# Tuning a helical minibinder against NifU

Target, nitrogen fixation protein NifU from Mycoplasmatota: MHFNPNQAREIIMKHYMQPNNRENLDPNQETKTYFSNTCSDKLDLQLYWDGEILKDAKFQGNGCAIFVASTDIFLSLIQNKTKTEITELAKLFNKFVNQEELSQTKINQLENLWVFYNVKTHLNRVACATLTSNTFINEK

Starting binder, 65 residues: QRYLSEDDREFLKFVKKMFKTMMKRRGGRDPERNKEEFIREFRQFIKEFGLEDMEDYILEMLEEA

Predicted complex (target, then binder):
Amino acid sequence: MHFNPNQAREIIMKHYMQPNNRENLDPNQETKTYFSNTCSDKLDLQLYWDGEILKDAKFQGNGCAIFVASTDIFLSLIQNKTKTEITELAKLFNKFVNQEELSQTKINQLENLWVFYNVKTHLNRVACATLTSNTFINEK
Amino acid sequence: QRYLSEDDREFLKFVKKMFKTMMKRRGGRDPERNKEEFIREFRQFIKEFGLEDMEDYILEMLEEA
Repeated sequence: MHFNPNQAREIIMKHYMQPNNRENLDPNQETKTYFSNTCSDKLDLQLYWDGEILKDAKFQGNGCAIFVASTDIFLSLIQNKTKTEITELAKLFNKFVNQEELSQTKINQLENLWVFYNVKTHLNRVACATLTSNTFINEK
Repeated sequence: QRYLSEDDREFLKFVKKMFKTMMKRRGGRDPERNKEEFIREFRQFIKEFGLEDMEDYILEMLEEA
């Protein structure tokens, strides 16, 4: 994989400071709250499903730039996908940030999540990067 | 200024563009508060990414904006 650290830095900053999915939460919708065990990140998540297909997602919370950006990018990626597709993308992202070898086809499925390629080795921020995506692996 | 790489200068241009975009989106409600919030978030970002050498350049740039 060719990794451009300058491009990644810009994309992360944009999603940290101008997130698309960070919105006021709907008081009429269930909010699920998650905490990181290794950093102070807090995720408040609202999901809107039509059957098995995710139609919208909103988040709030507090955390590091990696947490906010990865949450925003992941929620954008999974729009209009089934629960099964989302779980598989979350598992794929775990492999990616842990530096497992992946085909370019698999890396392309992650879209902008590629920006987190170096979080393990250069920033030590794997937990921040995967907090949100991991909620889709262990949740039914 | 005197220690900025070409990559750092390109990043400063990106930050300036993002600042202008964010100030336009928030309109004229409270420009000083909007600027202070941007600076706070930016300082968190530079600390997390080890970009402290760029802080003075960006703050100076934002004072002129």

The site centres on a largely helical stretch of the target, Asn6 to Gln18, where hydrophobic Ile12, Met13, Tyr16 and Met17 lie among charged Arg9, Glu10 and Lys14. Target Cys64, Ala65, Ile66 and Arg125 form a neighbouring patch. Below, residues belong to the binder unless labelled as the target's.

All structures and substitution effects are computed, not measured.

## Met22→Val/Gln44→Val/Leu51→Phe

Predicted binding under these substitutions is severely impaired. In helix 2, Val44 cannot keep glutamine's hydrogen bonds to target Tyr16 and the target Gly63 backbone. In helix 1, Val22 loses target Met17, while Phe51 in helix 3 still meets target Arg9. Either loss could matter.

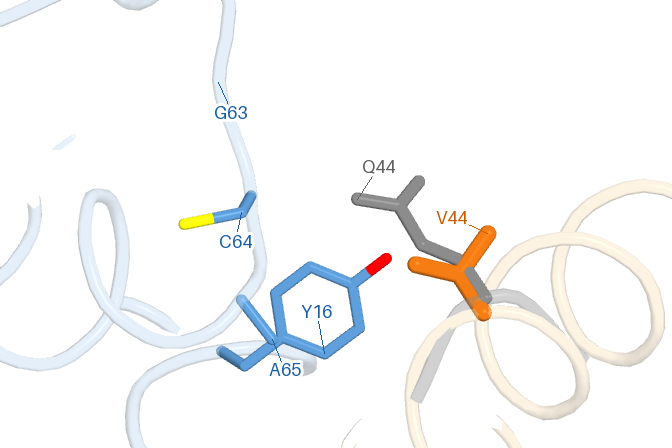
Gln44→Val, old side chain gray and new orange, with target Tyr16 and Gly63 in blue. In every panel, a dashed line is a polar contact in that particular model; the discussion ignores those that don't recur across predictions.

## Asp7→Trp/Phe11→Thr/Glu41→Arg

With this mutant, modelled binding gets much worse. Trp7 drops aspartate's hydrogen bond to target Asn6, and Thr11 only grazes a surface where phenylalanine covered target Arg9, Glu10 and Met13. Arg41 adds a hydrogen bond to the target Met17 backbone, apparently too little compensation.

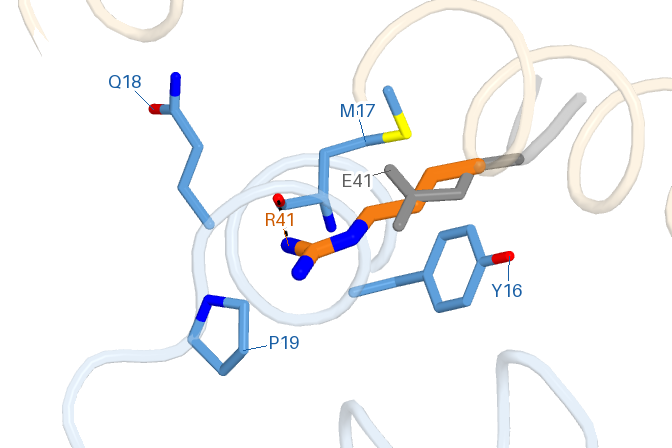
Glu41→Arg beside target Tyr16 and Met17.

## Asp7→Ile/Leu51→His

Predicted verdict: an impaired binder. Ile7 touches target Asn6 but cannot hydrogen-bond to it, while His51 replaces leucine's packing against target Arg9 with a hydrogen bond. The two polar contacts do not seem interchangeable.

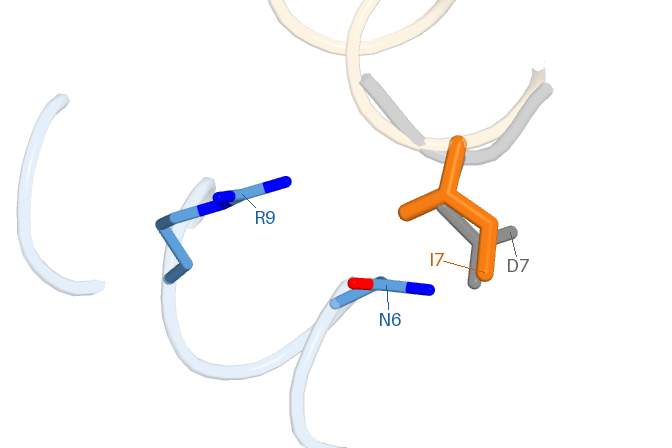
Asp7→Ile near target Asn6 and Arg9.

## Met22→Trp/Glu41→Lys/Glu48→Ile

Against the starting design, this mutant is predicted to win on binding. Ile48 trades a hydrogen bond to the target Ala65 backbone for packing against target Ala65, Ile66 and Arg125, plausibly suiting that partly nonpolar patch. Trp22 keeps target Met17, and Lys41 keeps its backbone hydrogen bond to target Tyr16 despite the nearby positive charge of target Arg22. All three carry forward.

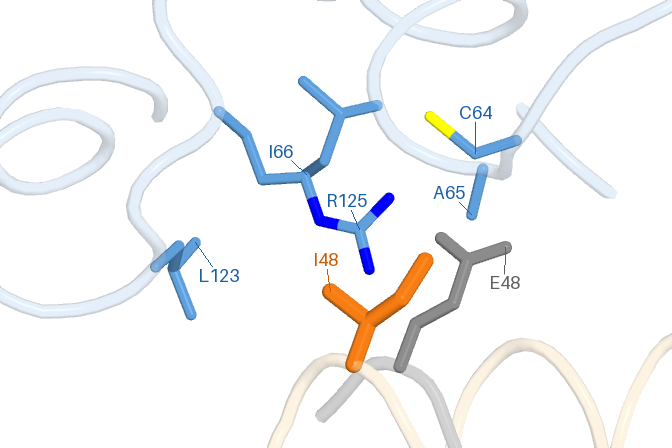
Glu48→Ile with target Ala65, Ile66 and Arg125.

## Asp8→Thr/Ile48→Met/Phe49→Leu

These substitutions are expected to weaken binding. Neutral Thr8 loses a salt bridge to target Arg9, Met48 exchanges target Ala65 for target Cys64, and the smaller Leu49 no longer reaches target Ile12 and Ile66. Both charge pairing and packing may suffer.

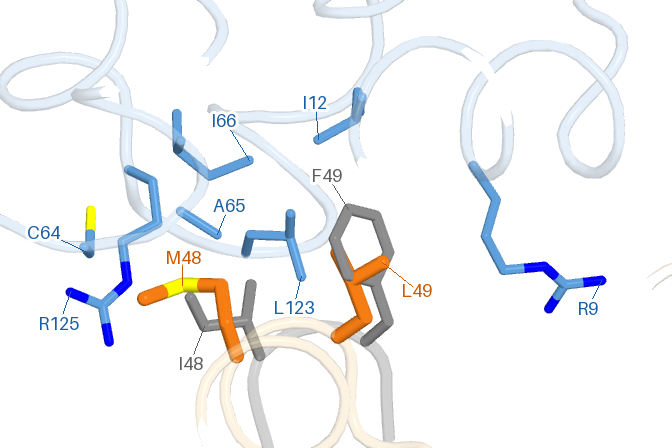
Ile48→Met/Phe49→Leu among target Ile12, Cys64, Ala65 and Ile66.

## Phe11→Tyr/Arg25→His/Phe45→Asn

Computed binding is greatly impaired. Tyr11 keeps phenylalanine's partners, and His25 loses a faint contact with target Gln18. Asn45 gives up target Arg9, Ile12 and Met13, hydrogen-bonding instead to target Tyr16 and the target Ala65 backbone. Lys41 and Gln44 also lose their hydrogen bonds to target Tyr16, so the cost may lie in this wider rearrangement.

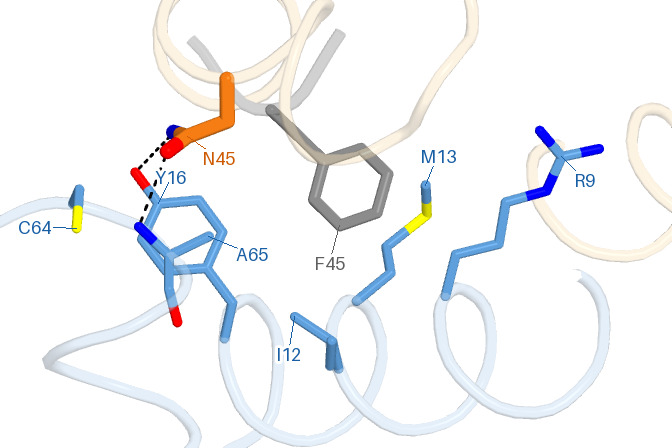
Phe45→Asn with target Ile12, Met13, Tyr16 and Ala65.

## Lys41→Met/Phe49→His

For this pair, predicted binding gets worse. Met41 keeps lysine's contacts and removes the like charge near target Arg22. His49 is the likelier liability: its smaller, polar ring only skims target Arg9, Ile12 and Ile66, against which phenylalanine packed.

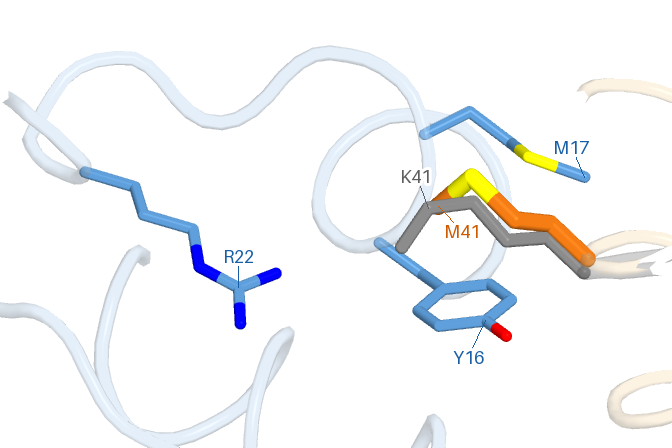
Lys41→Met near target Tyr16, Met17 and Arg22.

## Glu10→Arg/Met18→Gln/Leu62→Val

Computed verdict: an improved binder. Arg10 turns a glancing encounter between two acids into a salt bridge with target Glu10, a plausible though unisolated source of the gain. Gln18 sits more loosely than methionine against target Lys14, Met17 and Gln18, while Arg25 gains a hydrogen bond to target Gln18. Val62, in helix 3, makes no lasting target contact. All three substitutions are kept.

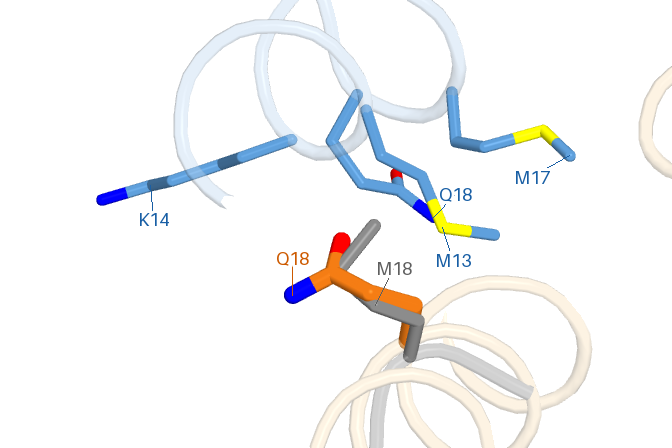
Met18→Gln facing target Lys14, Met17 and Gln18.

## Phe11→Leu/Phe14→His/Phe45→Met

Against the best design so far, this mutant loses heavily on predicted binding. Leu11 hardly reaches phenylalanine's partners. His14 hydrogen-bonds to the target Glu10 backbone but leaves target Met13 and Lys14, and Met45 releases target Arg9 and Ile12. Packing probably thins in too many places at once.

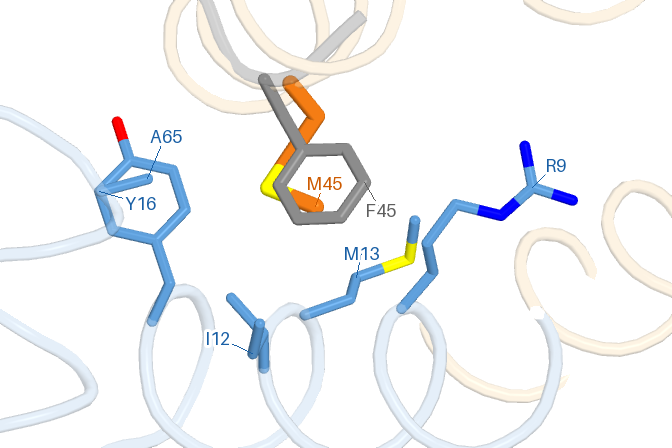
Phe45→Met with target Arg9, Ile12, Met13 and Tyr16.

## Arg10→Ile/Arg26→Lys/Lys41→Asp

The prediction is that this set weakens binding. Ile10 forfeits the salt bridge to target Glu10, and Lys26 loses a marginal contact with target Gln18. Asp41 might suit target Arg22 in charge, but no salt bridge appears, and the short side chain loses target Met17.

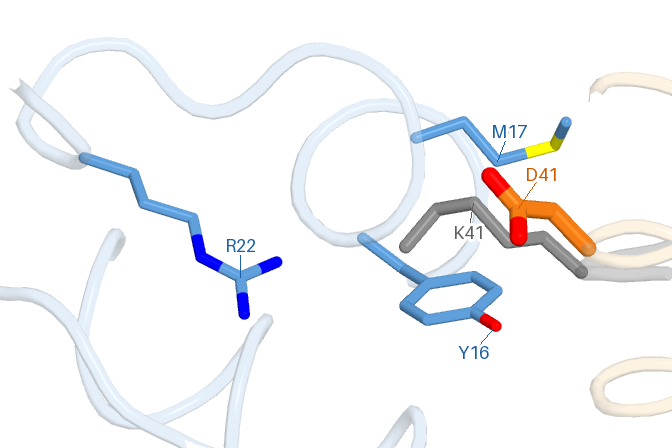
Lys41→Asp near target Tyr16, Met17 and Arg22.

## Arg10→Lys/Thr21→Val/Phe45→Tyr

Modelled binding is roughly preserved. Lys10, though positive, does not keep the salt bridge to target Glu10. Val21 rests on target Gln18 as threonine did. Tyr45 loses target Ile12 but hydrogen-bonds to the target Arg9 backbone, perhaps offsetting the losses.

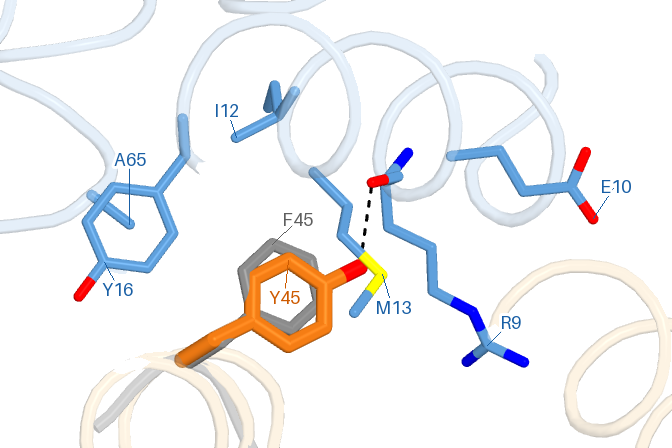
Phe45→Tyr with target Arg9, Ile12, Met13 and Tyr16.

## Phe11→Gln/Phe45→Asn

Here, predicted binding stays about where it was. Both rings leave target Arg9 and Met13: Gln11 merely brushes target Asn6, and Asn45 again hydrogen-bonds to target Tyr16 and Ala65. Binder Gln18 and Phe49 pick up target Met13, which may compensate, although the contacts do not fully explain this tolerance.

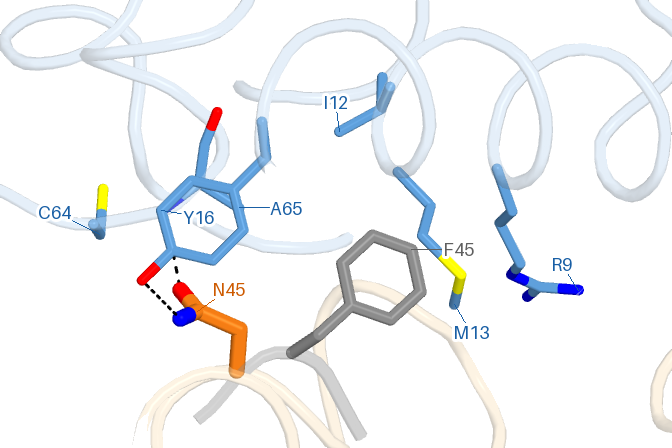
Phe45→Asn beside target Met13, Tyr16 and Ala65.

## Arg10→Phe/Phe14→Leu/Gln18→Arg

Modelled verdict: a badly impaired binder. Phe10 cannot form the salt bridge to target Glu10, and Leu14 loses the ring's contacts with target Met13 and Lys14. Arg18 reaches both and hydrogen-bonds to target Gln18, seemingly without making up the difference.

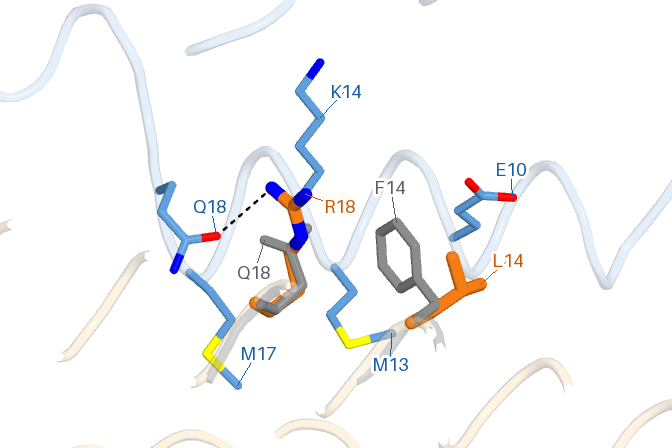
Gln18→Arg/Phe14→Leu with target Glu10, Met13, Lys14 and Gln18.

## Gln1→Asn/Phe11→Met/Trp22→Phe

This mutant roughly ties the best design so far on computed binding. Position 1, in a loop, stays off the interface. Met11 retains only target Arg9, and Phe22 meets target Met17 more lightly than tryptophan, suggesting that neither replaced side chain is essential here.

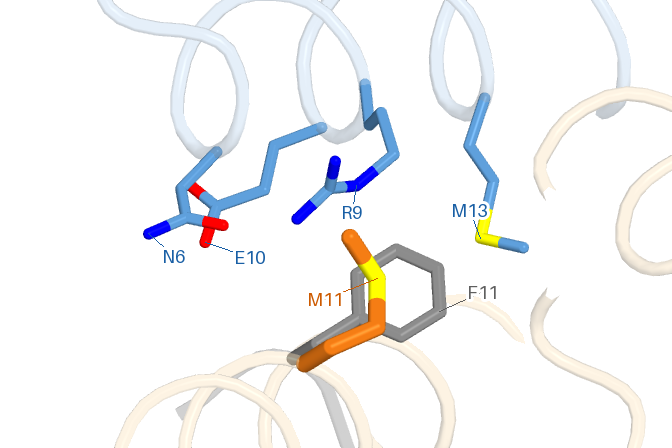
Phe11→Met near target Arg9, Glu10 and Met13.

## Phe11→Gln/Val15→Thr

This pair in helix 1 is expected to strengthen binding. Gln11 gives up target Glu10 and Met13 but keeps target Arg9 and adds a hydrogen bond to it. Thr15, similar in shape to valine, stays against target Met13, and Arg10 gains target Asn6. An amide may suit this charged edge, though neither substitution is tested alone. Both carry forward.

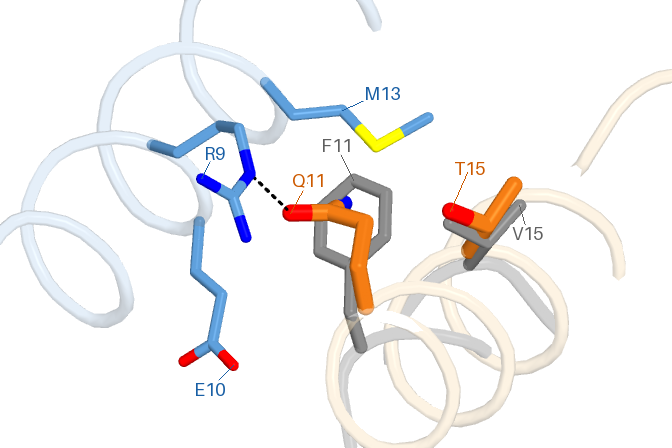
Phe11→Gln/Val15→Thr facing target Arg9, Glu10 and Met13.

## Asp7→Glu/Phe38→Asp/Phe49→Val

Predicted binding is severely impaired, and the binder cannot be placed reliably, so its new contacts are unknown. Previously, Asp7 hydrogen-bonded to target Asn6, Phe38 lay against target Met17, and Phe49 against target Arg9 and Ile12. Replacing the rings with an acid and a short branch could disturb the interface or the binder's fold.

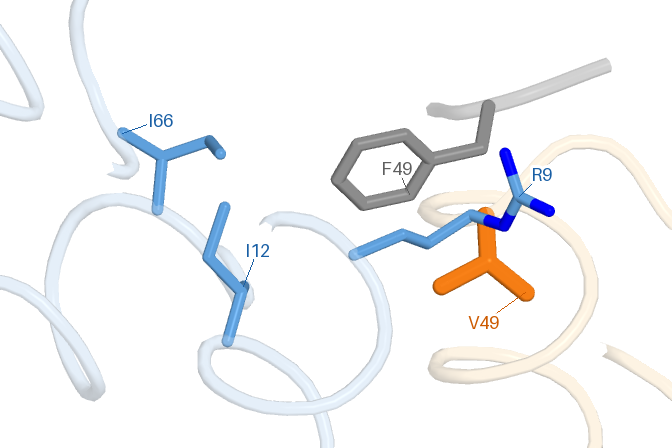
Phe49→Val laid onto the earlier design's pose, with target Arg9, Ile12 and Ile66.

## Glu6→Lys/Thr21→Lys

With these lysines in helix 1, modelled binding stays about level. Position 6 has no persistent partner either way, and Lys21 loosens threonine's contact with target Gln18. Both positions appear peripheral, and neither substitution is kept.

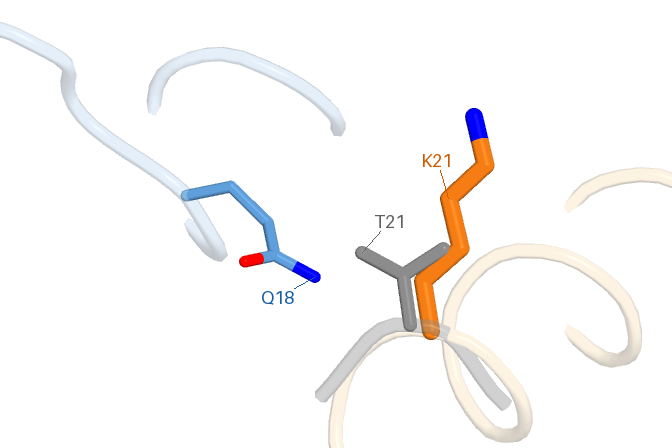
Thr21→Lys beside target Gln18.

## The final design and what the target wants

The best design combines Glu10→Arg/Phe11→Gln/Val15→Thr/Met18→Gln/Met22→Trp/Glu41→Lys/Glu48→Ile/Leu62→Val. It is predicted to bind far better than the start, with a confidently modelled interface.

Final sequence: QRYLSEDDRRQLKFTKKQFKTWMKRRGGRDPERNKEEFIRKFRQFIKIFGLEDMEDYILEMVEEA

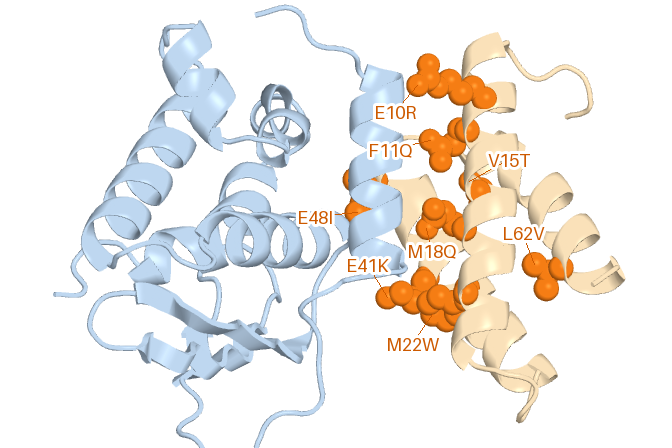
The final complex, target pale blue and binder pale orange, with side chains that differ from the start as orange spheres.

The predictions favor a hydrophobic centre built from helices 1 and 2: Phe14 on target Met13, Trp22 and Phe38 on target Met17, Phe49 on target Ile12, and Ile48 on target Ala65 and Ile66. Phe45 also packs broadly, though tyrosine or asparagine is tolerated there in some combinations.

Around that centre, they favor matched polar partners: Asp7 for target Asn6, Arg10 for target Glu10, Gln11 for target Arg9, and Gln44 for target Tyr16.

They disfavor smaller or polar replacements for Phe14, Phe38 and Phe49, and hydrophobic residues at positions 7, 10 and 44. Because every mutant combines substitutions, these preferences remain inferences. An added hydrogen bond is no guarantee of better predicted binding, especially when aromatic packing is lost in several places.